The starting design is an antibody Fv modelled against pyridoxamine 5'-phosphate oxidase from an Actinomycetes bacterium. It sits across a target helix and the loop that follows it, with the heavy chain (HC) making most of the contacts and the light chain (LC) holding one side. Nothing here has been made or tested, so all structures and outcomes are computed rather than measured.

Target: MPSPRMTEDEIWSFITDSHSGVMTTLRRDGSPVSLPLWFVCLDRQIYCRTRGKKLDRIRHDSRAAFLVEAGLKWGELKAVHLSGIAEIVDIDADLAQRFREETALKYTGFRTANEDMPTETAAHYRESMGGIVRFTPTGKILNWDNAKLQ

Starting design: VH: EVQLLESGGGVVQPGGSLRLSCAASGFTFDDYFINWVRQAPGRGLEWVSAINWMFELIYYADSVKGRFTISRDNSKNTLYLQMNSLRAEDTAVYYCAKRPFPSRHRSKDNYEDYWGQGTLVTVSS VL: DIVMTQSPLSLPVTPGEPASISCRSSQSLPSSRYDTRFDWYLQKPGQSPQLLIYLVSNRYSGVPDRFSGSGSGTDFTLKISRVEAEDVGVYYCMQSNLRSTTFGQGTRLEIK

Backbone model:
Amino acid sequence: MPSPRMTEDEIWSFITDSHSGVMTTLRRDGSPVSLPLWFVCLDRQIYCRTRGKKLDRIRHDSRAAFLVEAGLKWGELKAVHLSGIAEIVDIDADLAQRFREETALKYTGFRTANEDMPTETAAHYRESMGGIVRFTPTGKILNWDNAKLQ
Amino acid sequence: EVQLLESGGGVVQPGGSLRLSCAASGFTFDDYFINWVRQAPGRGLEWVSAINWMFELIYYADSVKGRFTISRDNSKNTLYLQMNSLRAEDTAVYYCAKRPFPSRHRSKDNYEDYWGQGTLVTVSS
Amino acid sequence: DIVMTQSPLSLPVTPGEPASISCRSSQSLPSSRYDTRFDWYLQKPGQSPQLLIYLVSNRYSGVPDRFSGSGSGTDFTLKISRVEAEDVGVYYCMQSNLRSTTFGQGTRLEIK
Repeated sequence: MPSPRMTEDEIWSFITDSHSGVMTTLRRDGSPVSLPLWFVCLDRQIYCRTRGKKLDRIRHDSRAAFLVEAGLKWGELKAVHLSGIAEIVDIDADLAQRFREETALKYTGFRTANEDMPTETAAHYRESMGGIVRFTPTGKILNWDNAKLQ
Repeated sequence: EVQLLESGGGVVQPGGSLRLSCAASGFTFDDYFINWVRQAPGRGLEWVSAINWMFELIYYADSVKGRFTISRDNSKNTLYLQMNSLRAEDTAVYYCAKRPFPSRHRSKDNYEDYWGQGTLVTVSS
Repeated sequence: DIVMTQSPLSLPVTPGEPASISCRSSQSLPSSRYDTRFDWYLQKPGQSPQLLIYLVSNRYSGVPDRFSGSGSGTDFTLKISRVEAEDVGVYYCMQSNLRSTTFGQGTRLEIK
């Protein structure tokens, strides 16, 4: 009987290949905020550079979730949901290099160059440079791939 | 039209220096890996160096580490290869190239291949 | 560094006949969709190199469908189903792992 369940290798391949994901963080009152972001996978952990209120929420409450999904037709729908912990990390030179390399592997050609941005927007991004966040999954990974039911 | 133009080649004695330039038109270097590749007369292709300015990544072949420095002038959309302590084996045509850099997501620009015509560097006594 | 070894180094071919060029890497190359950075280049006489195949098997824009690439791990192959006179030149395989790029030594294809 076919199952829509992915193996662990399939799960991480899907997450790695997804262009963006949705990270959910918590306000002080426990209400969720879900926002899209760019990310890379290193050692089956999710790394992203982020800034502003997302960092503040993570400092206050490390509980987080991460979702990737794909597909337009019902038979192509595919998703992975991770529950876990988000942490602002200081990474050593070797990990920083791996992060830049994996980010380049994933996003080269997709960024707006600074000279192509409006001047006010470029200055804002430079002034509000953020930190690196590591998301570590905990517990069961919810997943399905409808193509497996065909 | 996308074009890459190398310049700065010439004849130099061993131990000397040259600075090669690669000028781009029709695109900017920022978010791409741009390469220097060389070819000794009658020989095959040898990669020399690459840079992606946006991600602060610069790489060199072992044969040129410590002697060659790749850099960029954002105001001129120009890439430089500073070659110091030149040796006879550095004699080659030097190409500047934007080669496909596969990302996990397809972008038309990531799969473009553009090479300059090359500039000849001759290191001889 | 990863060494790329091409075979044969010289390939005389009768026009209209198939041709095949092998390239072997000294280390297994990654097999995930976007991590196998293996390309084929053609350098025609007097010209700069031009891309034929990227990511093992994808034909570059404008490359005729008589060219195909395949392979995984350490063994890669370029095939030309029917050689034409314009295909004359030196073929290079190439791998890249961000930190370094290496080319094979080249295969000279000639019409006999």

Numbering is sequential along each chain. Binder residues carry HC or LC, and unprefixed residues belong to the target. CDR-H2 and CDR-L3 lie against the helix around E101 and A104, CDR-H1 meets the loop from T108 to R111, and CDR-H3 reaches across to D17 and H19. Each round is compared with the template, the best design so far.

We begin with HC D30P and LC L98R. The aspartate only brushes N114, while the leucine rests against E101 and L105. The pair is predicted to reduce affinity, so the template stays. The model cannot place the variant reliably, which leaves no new contacts to read. Proline may constrain CDR-H1, or arginine may sit badly beside the nonpolar L105.

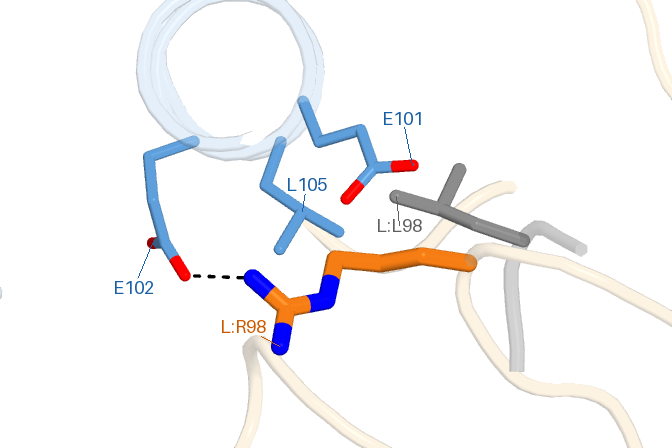
LC L98R near target E101, E102 and L105, with the old side chain gray, the new one orange and target residues blue. These views use one predicted model apiece and draw its polar contacts as dashes; a bond that most other predictions lack is treated as absent in the text.

Round 2 makes HC H105D, HC S107E and HC N110L in CDR-H3. The histidine hydrogen-bonds to the D17 backbone and contacts S18, H19, K106 and F110; the serine lies against F110; the asparagine bonds to the T108 backbone. For this binder, the edits are predicted to be binding-neutral, and they are not kept. HC D105 retains only F110, and the other new side chains find no lasting partner. Those lost contacts apparently contribute less than their appearance suggests.

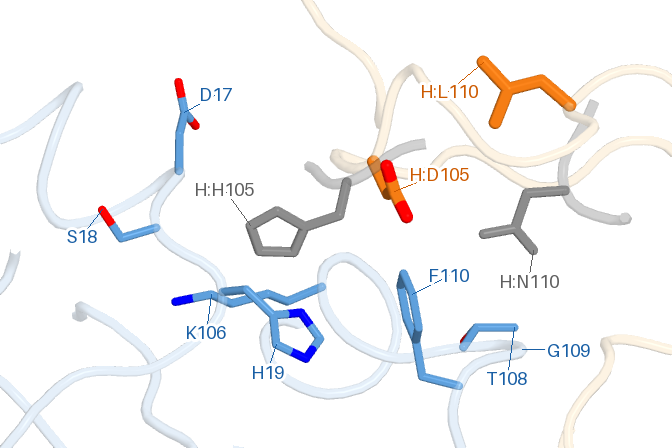
HC H105D and HC N110L, with target D17, H19, T108 and F110.

Next come HC D31S, HC F101L and LC Y34W. The aspartate lies against T108 and G109 and accepts backbone hydrogen bonds from G109, F110 and R111. The phenylalanine covers L105 and T108, and the tyrosine has no persistent contact. Once the edits are introduced, the modelled interaction persists about unaltered, as does the template. The serine merely skims the loop, the leucine loses hold, and the tryptophan grazes D17. LC D35 newly meets L105, which may offset some of the loss.

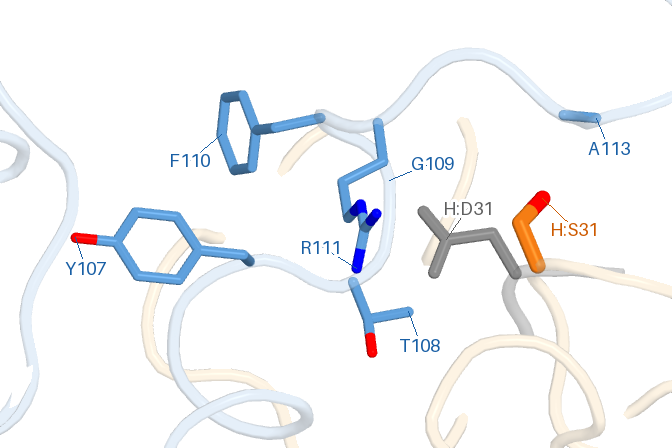
HC D31S beside the target stretch from Y107 to R111.

Round 4 pairs HC D30N, at the faint N114 contact, with HC F55L, whose ring spreads over T103, A104, Y107, T108 and R111. Set against the template, this variant is a stronger predicted binder and replaces it. HC N30 has no regular partner. HC L55 keeps T103 and A104 and gains a backbone hydrogen bond to R100, while HC Y32 settles against G109. A smaller hydrophobe may let CDR-H2 seat better on the helix, though the two edits are not separated.

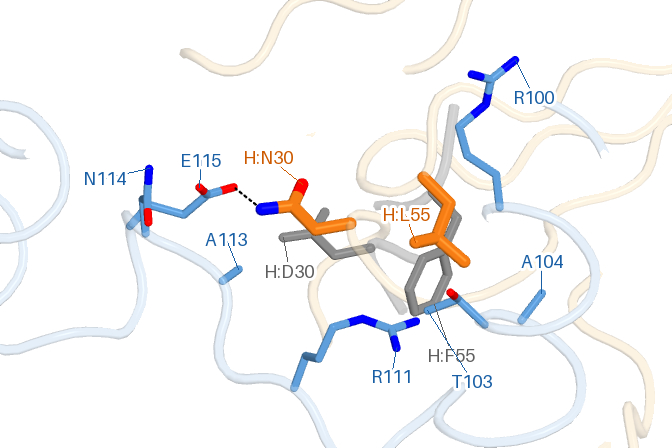
HC F55L and HC D30N, with target R100, T103, A104 and N114.

In round 5 the edits are HC M54I, HC N110Y and LC L98F. The methionine leans on R111, the asparagine bonds to the T108 backbone, and the leucine contacts E101 and L105. The computed effect is lower affinity, and we leave them behind. Isoleucine only grazes R111 and M117, tyrosine loses the hydrogen bond, and phenylalanine adds A104 to its neighbours. Since that bond also went in round 2 without a net cost, I would suspect the branched isoleucine or the bulkier ring first.

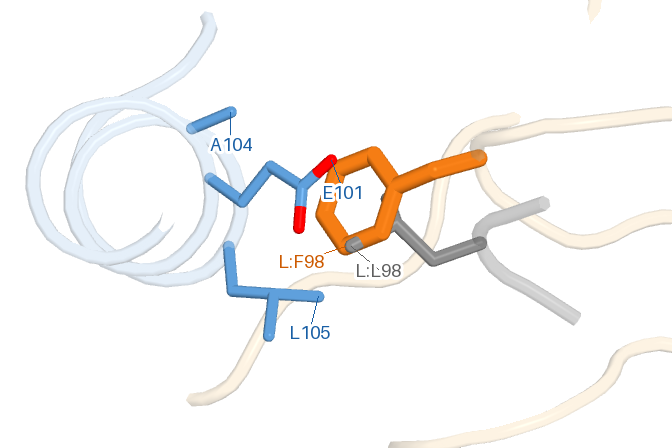
LC L98F with target E101, A104 and L105.

Round 6 combines HC N30D, restoring aspartate at a position that is touching nothing consistently, with HC H105G, removing the histidine that reaches D17, H19 and F110. Together they are expected to neither help nor hinder binding, so the template stands. HC D30 comes near the like-charged E115, and glycine only skims H19, K106 and F110. HC T28 picks up E115 and HC S103 picks up K106. Again the histidine looks dispensable, perhaps because other contacts compensate.

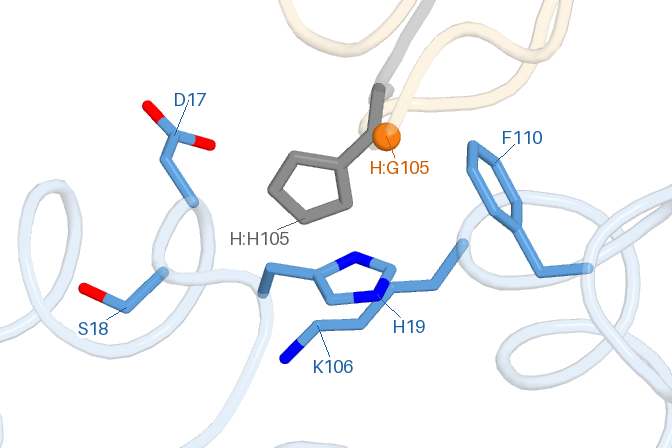
HC H105G with target D17, S18, H19, K106 and F110.

Round 7 turns to CDR-H2 with HC L57E and HC Y59W. The leucine lies along R100 and E101, and the tyrosine hydrogen-bonds to E101. With these edits the predicted interaction weakens sharply, and they are dropped. No dependable placement emerges. The chemistry offers a likely reason: glutamate would bring negative charge next to E101, while tryptophan removes the hydroxyl suited to bonding with it.

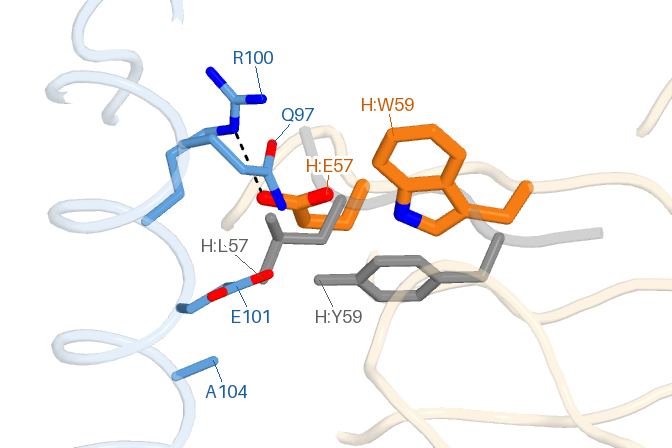
HC L57E and HC Y59W, with target Q97, R100, E101 and A104.

Round 8 tries HC Y59K and HC R104K. The tyrosine is the E101 partner just described. The arginine contacts T16, forms salt bridges with D17 and E102, and bonds backbone to backbone with L105. This variant is a much weaker predicted binder than the template, which remains. Its position on the target is too uncertain to interpret. Positive charge alone seems insufficient: lysine lacks both the tyrosine's rigid ring and the broad guanidinium that can span two carboxylates.

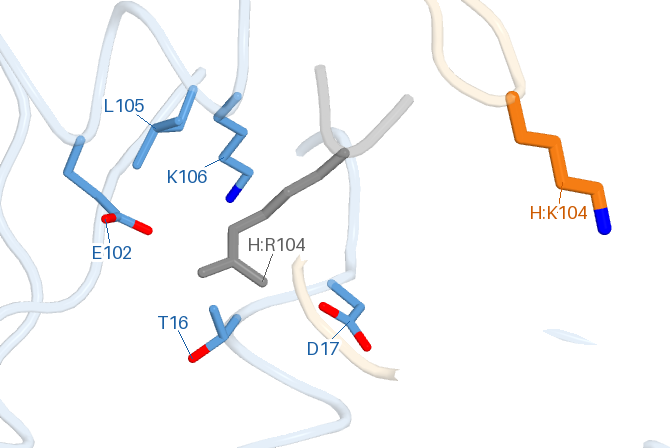
HC R104K, laid onto the earlier design's pose, with target T16, D17, E102, L105 and K106.

Round 9 introduces HC D31E, HC Y32F and HC R106Y. The aspartate bonds to the backbone of G109 and R111 and rests against R111, the tyrosine lies on G109, and the arginine brushes F110. The edits are predicted to enhance affinity and enter the template. HC E31 adds a bond to the F110 backbone, HC F32 covers T108 as well as G109, and HC Y106 stays marginal. HC S107 gains a bond to the G109 backbone, while HC F33 slips from A104 and HC H105 from S18 and K106. A better fit to the loop plausibly outweighs those losses.

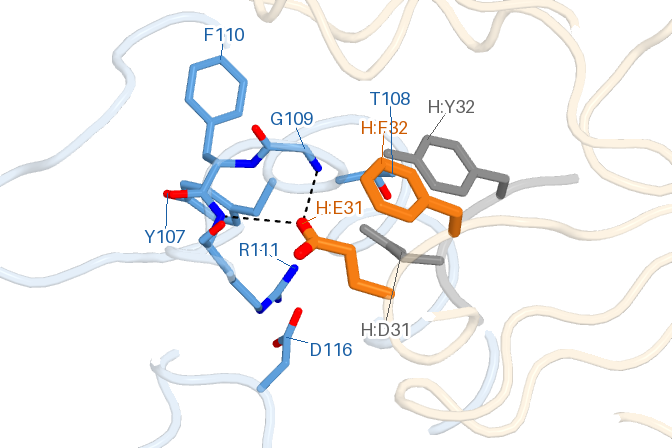
HC D31E and HC Y32F against target T108, G109, F110 and R111.

In round 10 we have HC L55Q, HC L57N and HC H105S. The leucines cover T103, A104, R100 and E101 between them, and the histidine bonds to the D17 backbone beside H19 and F110. For this binder, the edits greatly hinder predicted binding and are discarded. The model settles on no trustworthy arrangement. Because the histidine has been replaced before without net harm, the likelier cause is putting polar amides where the leucines cover the helix.

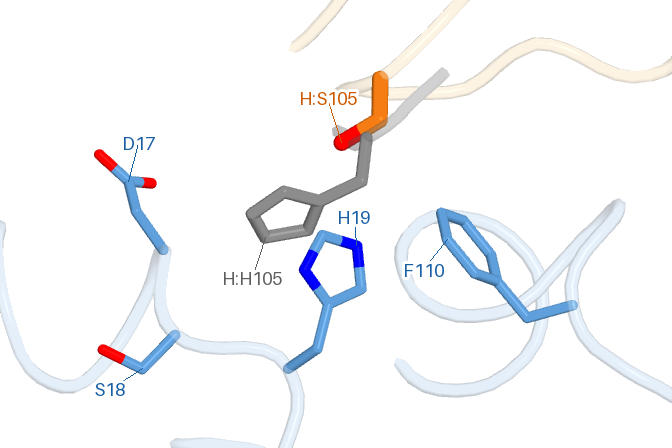
HC H105S with target D17, S18, H19 and F110.

Round 11 brings HC M54L, HC R99L and LC R33K. Only the methionine has a consistent target contact, with R111. Once the edits are in, the modelled interaction strengthens, and this becomes the template. HC L54 still leans on R111, and the other two remain unengaged. The contacts do not explain the gain. Leucine may suit the aliphatic stem of R111, or the other edits may help shape the binder's loops.

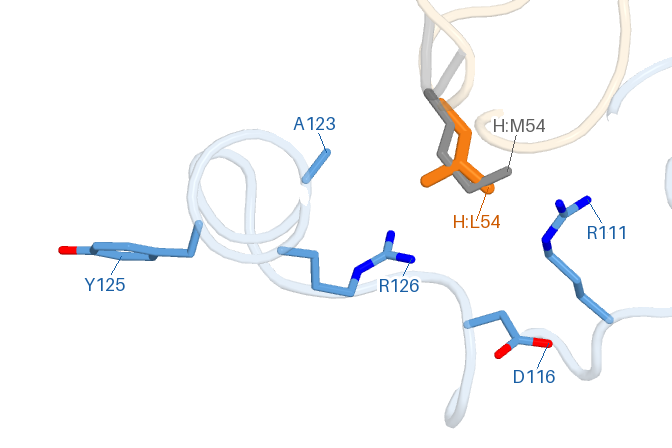
HC M54L with target R111, D116, A123, Y125 and R126.

Round 12 makes HC F32S, HC E56N and HC Y59S. The phenylalanine covers T108 and G109, the glutamate just reaches R100, and the tyrosine bonds to E101. Against the template, the variant is expected to bind far more weakly, and it is set aside. It cannot be positioned with any certainty. Serine keeps a hydroxyl at HC 59 but is probably too short to reach E101, and at HC 32 it would leave the loop uncovered.

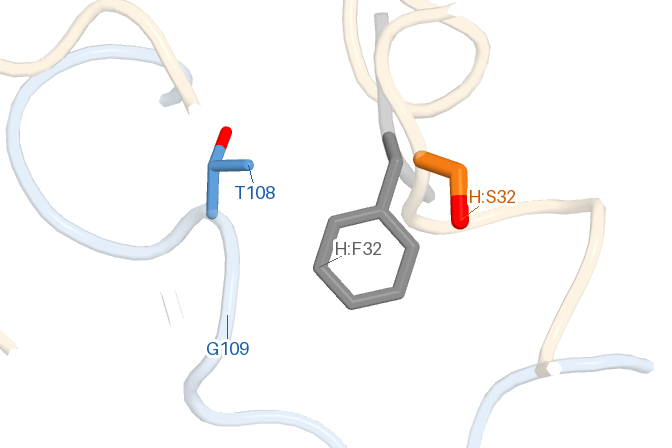
HC F32S, laid onto the earlier design's pose, with target T108 and G109.

Round 13 combines HC F33R, HC L55D and HC F101N. HC F33 grazes A104, HC L55 sits on T103 and A104 with its backbone bonded to R100, and HC F101 covers A104, L105 and T108. The predicted loss of affinity is large, so the template holds. The binder shifts: the aspartate disengages, and the arginine and asparagine only brush T108. HC W53 moves onto Y107, T108 and R111, while HC E31 loses its G109 bond and R111 salt bridge and HC F32 leaves T108. Charged and polar groups probably cannot replace the nonpolar cover around A104.

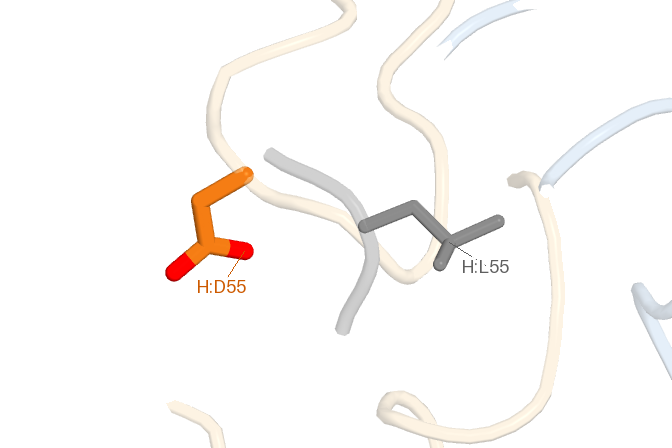
HC L55D, with the old binder laid onto the new pose and no target residue near enough to draw.

Round 14 pairs HC W53V with HC L55F. The tryptophan rests on E120 and A123, and the leucine holds its place at R100, T103 and A104. These edits hinder binding in the model and are not carried forward. Valine finds no partner. Phenylalanine extends to Y107 and T108, HC E56 takes over the backbone bond to R100, and HC E31 loses its salt bridge with R111. This agrees with round 4 in suggesting leucine at HC 55, although losing the tryptophan could also account for it.

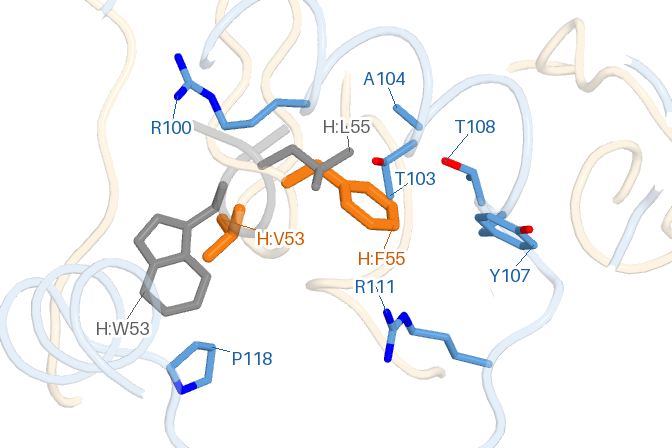
HC L55F and HC W53V, with target T103, A104, Y107, T108 and R111.

In round 15, HC L57G replaces the leucine along R100 and E101, and LC R99F replaces the arginine that forms a salt bridge with E101. With both introduced, the computed interaction weakens severely, and the template is unchanged. No reliable complex is obtained. Both edits take a partner from E101, so losing nonpolar cover and charge pairing there is a reasonable explanation.

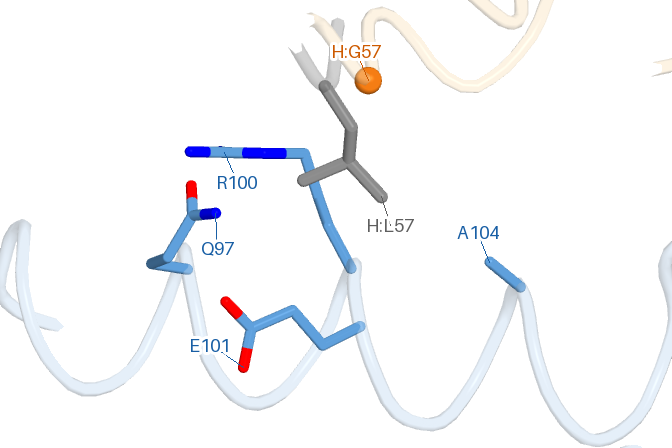
HC L57G with target Q97, R100, E101 and A104.

Round 16 makes LC Y34R and LC T101I. The tyrosine lightly touches L105, and the threonine has no sustained target contact. The variant is a stronger predicted binder than the template and takes its place. Neither new side chain engages the target consistently, so the contacts leave this unexplained; an indirect effect on the LC loops is possible.

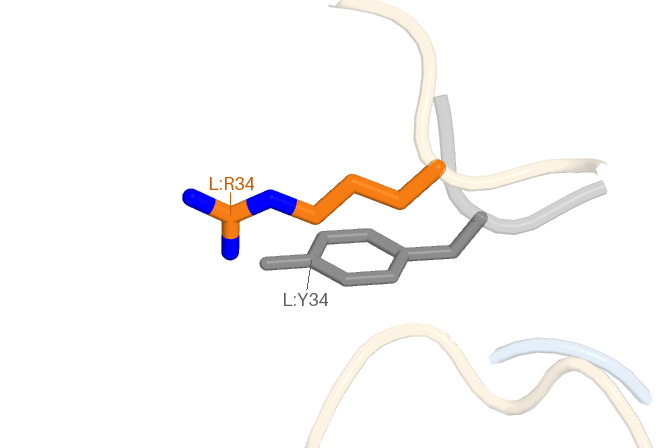
LC Y34R, with no target residue near enough to draw.

That variant is the best overall, with a confidently modelled interface and far better predicted binding than the start. It carries HC D30N, D31E, Y32F, M54L, F55L, R99L and R106Y, together with LC R33K, Y34R and T101I.

Final design: VH: EVQLLESGGGVVQPGGSLRLSCAASGFTFNEFFINWVRQAPGRGLEWVSAINWLLELIYYADSVKGRFTISRDNSKNTLYLQMNSLRAEDTAVYYCAKLPFPSRHYSKDNYEDYWGQGTLVTVSS VL: DIVMTQSPLSLPVTPGEPASISCRSSQSLPSSKRDTRFDWYLQKPGQSPQLLIYLVSNRYSGVPDRFSGSGSGTDFTLKISRVEAEDVGVYYCMQSNLRSITFGQGTRLEIK

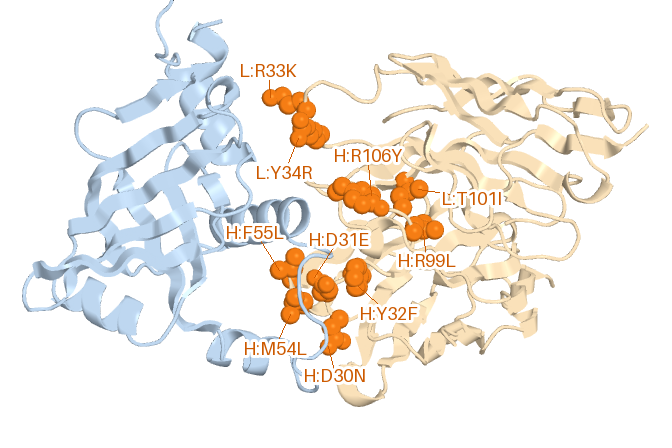
The whole final complex, with the target pale blue, the binder pale orange and side chains that differ from the start as orange spheres.

Since every edit came in company, the preferences at single positions are inferences. On the helix, the predictions favor nonpolar cover from HC L55, HC L57, HC F101 and LC L98, with E101 held by the hydroxyl of HC Y59 and the charge of LC R99. They favor keeping HC R104, which pairs with E102 and bonds to the L105 backbone. On the following loop, they favor glutamate at HC 31 for the backbone and the charge of R111, an aromatic ring at HC 32 over T108 and G109, and leucine at HC 54 against R111. HC H105, HC S107 and HC N110 make contacts but appear more forgiving. What the predictions argue against most consistently is trading the CDR-H2 leucines for polar, acidic or tiny residues, or taking away the partners of E101.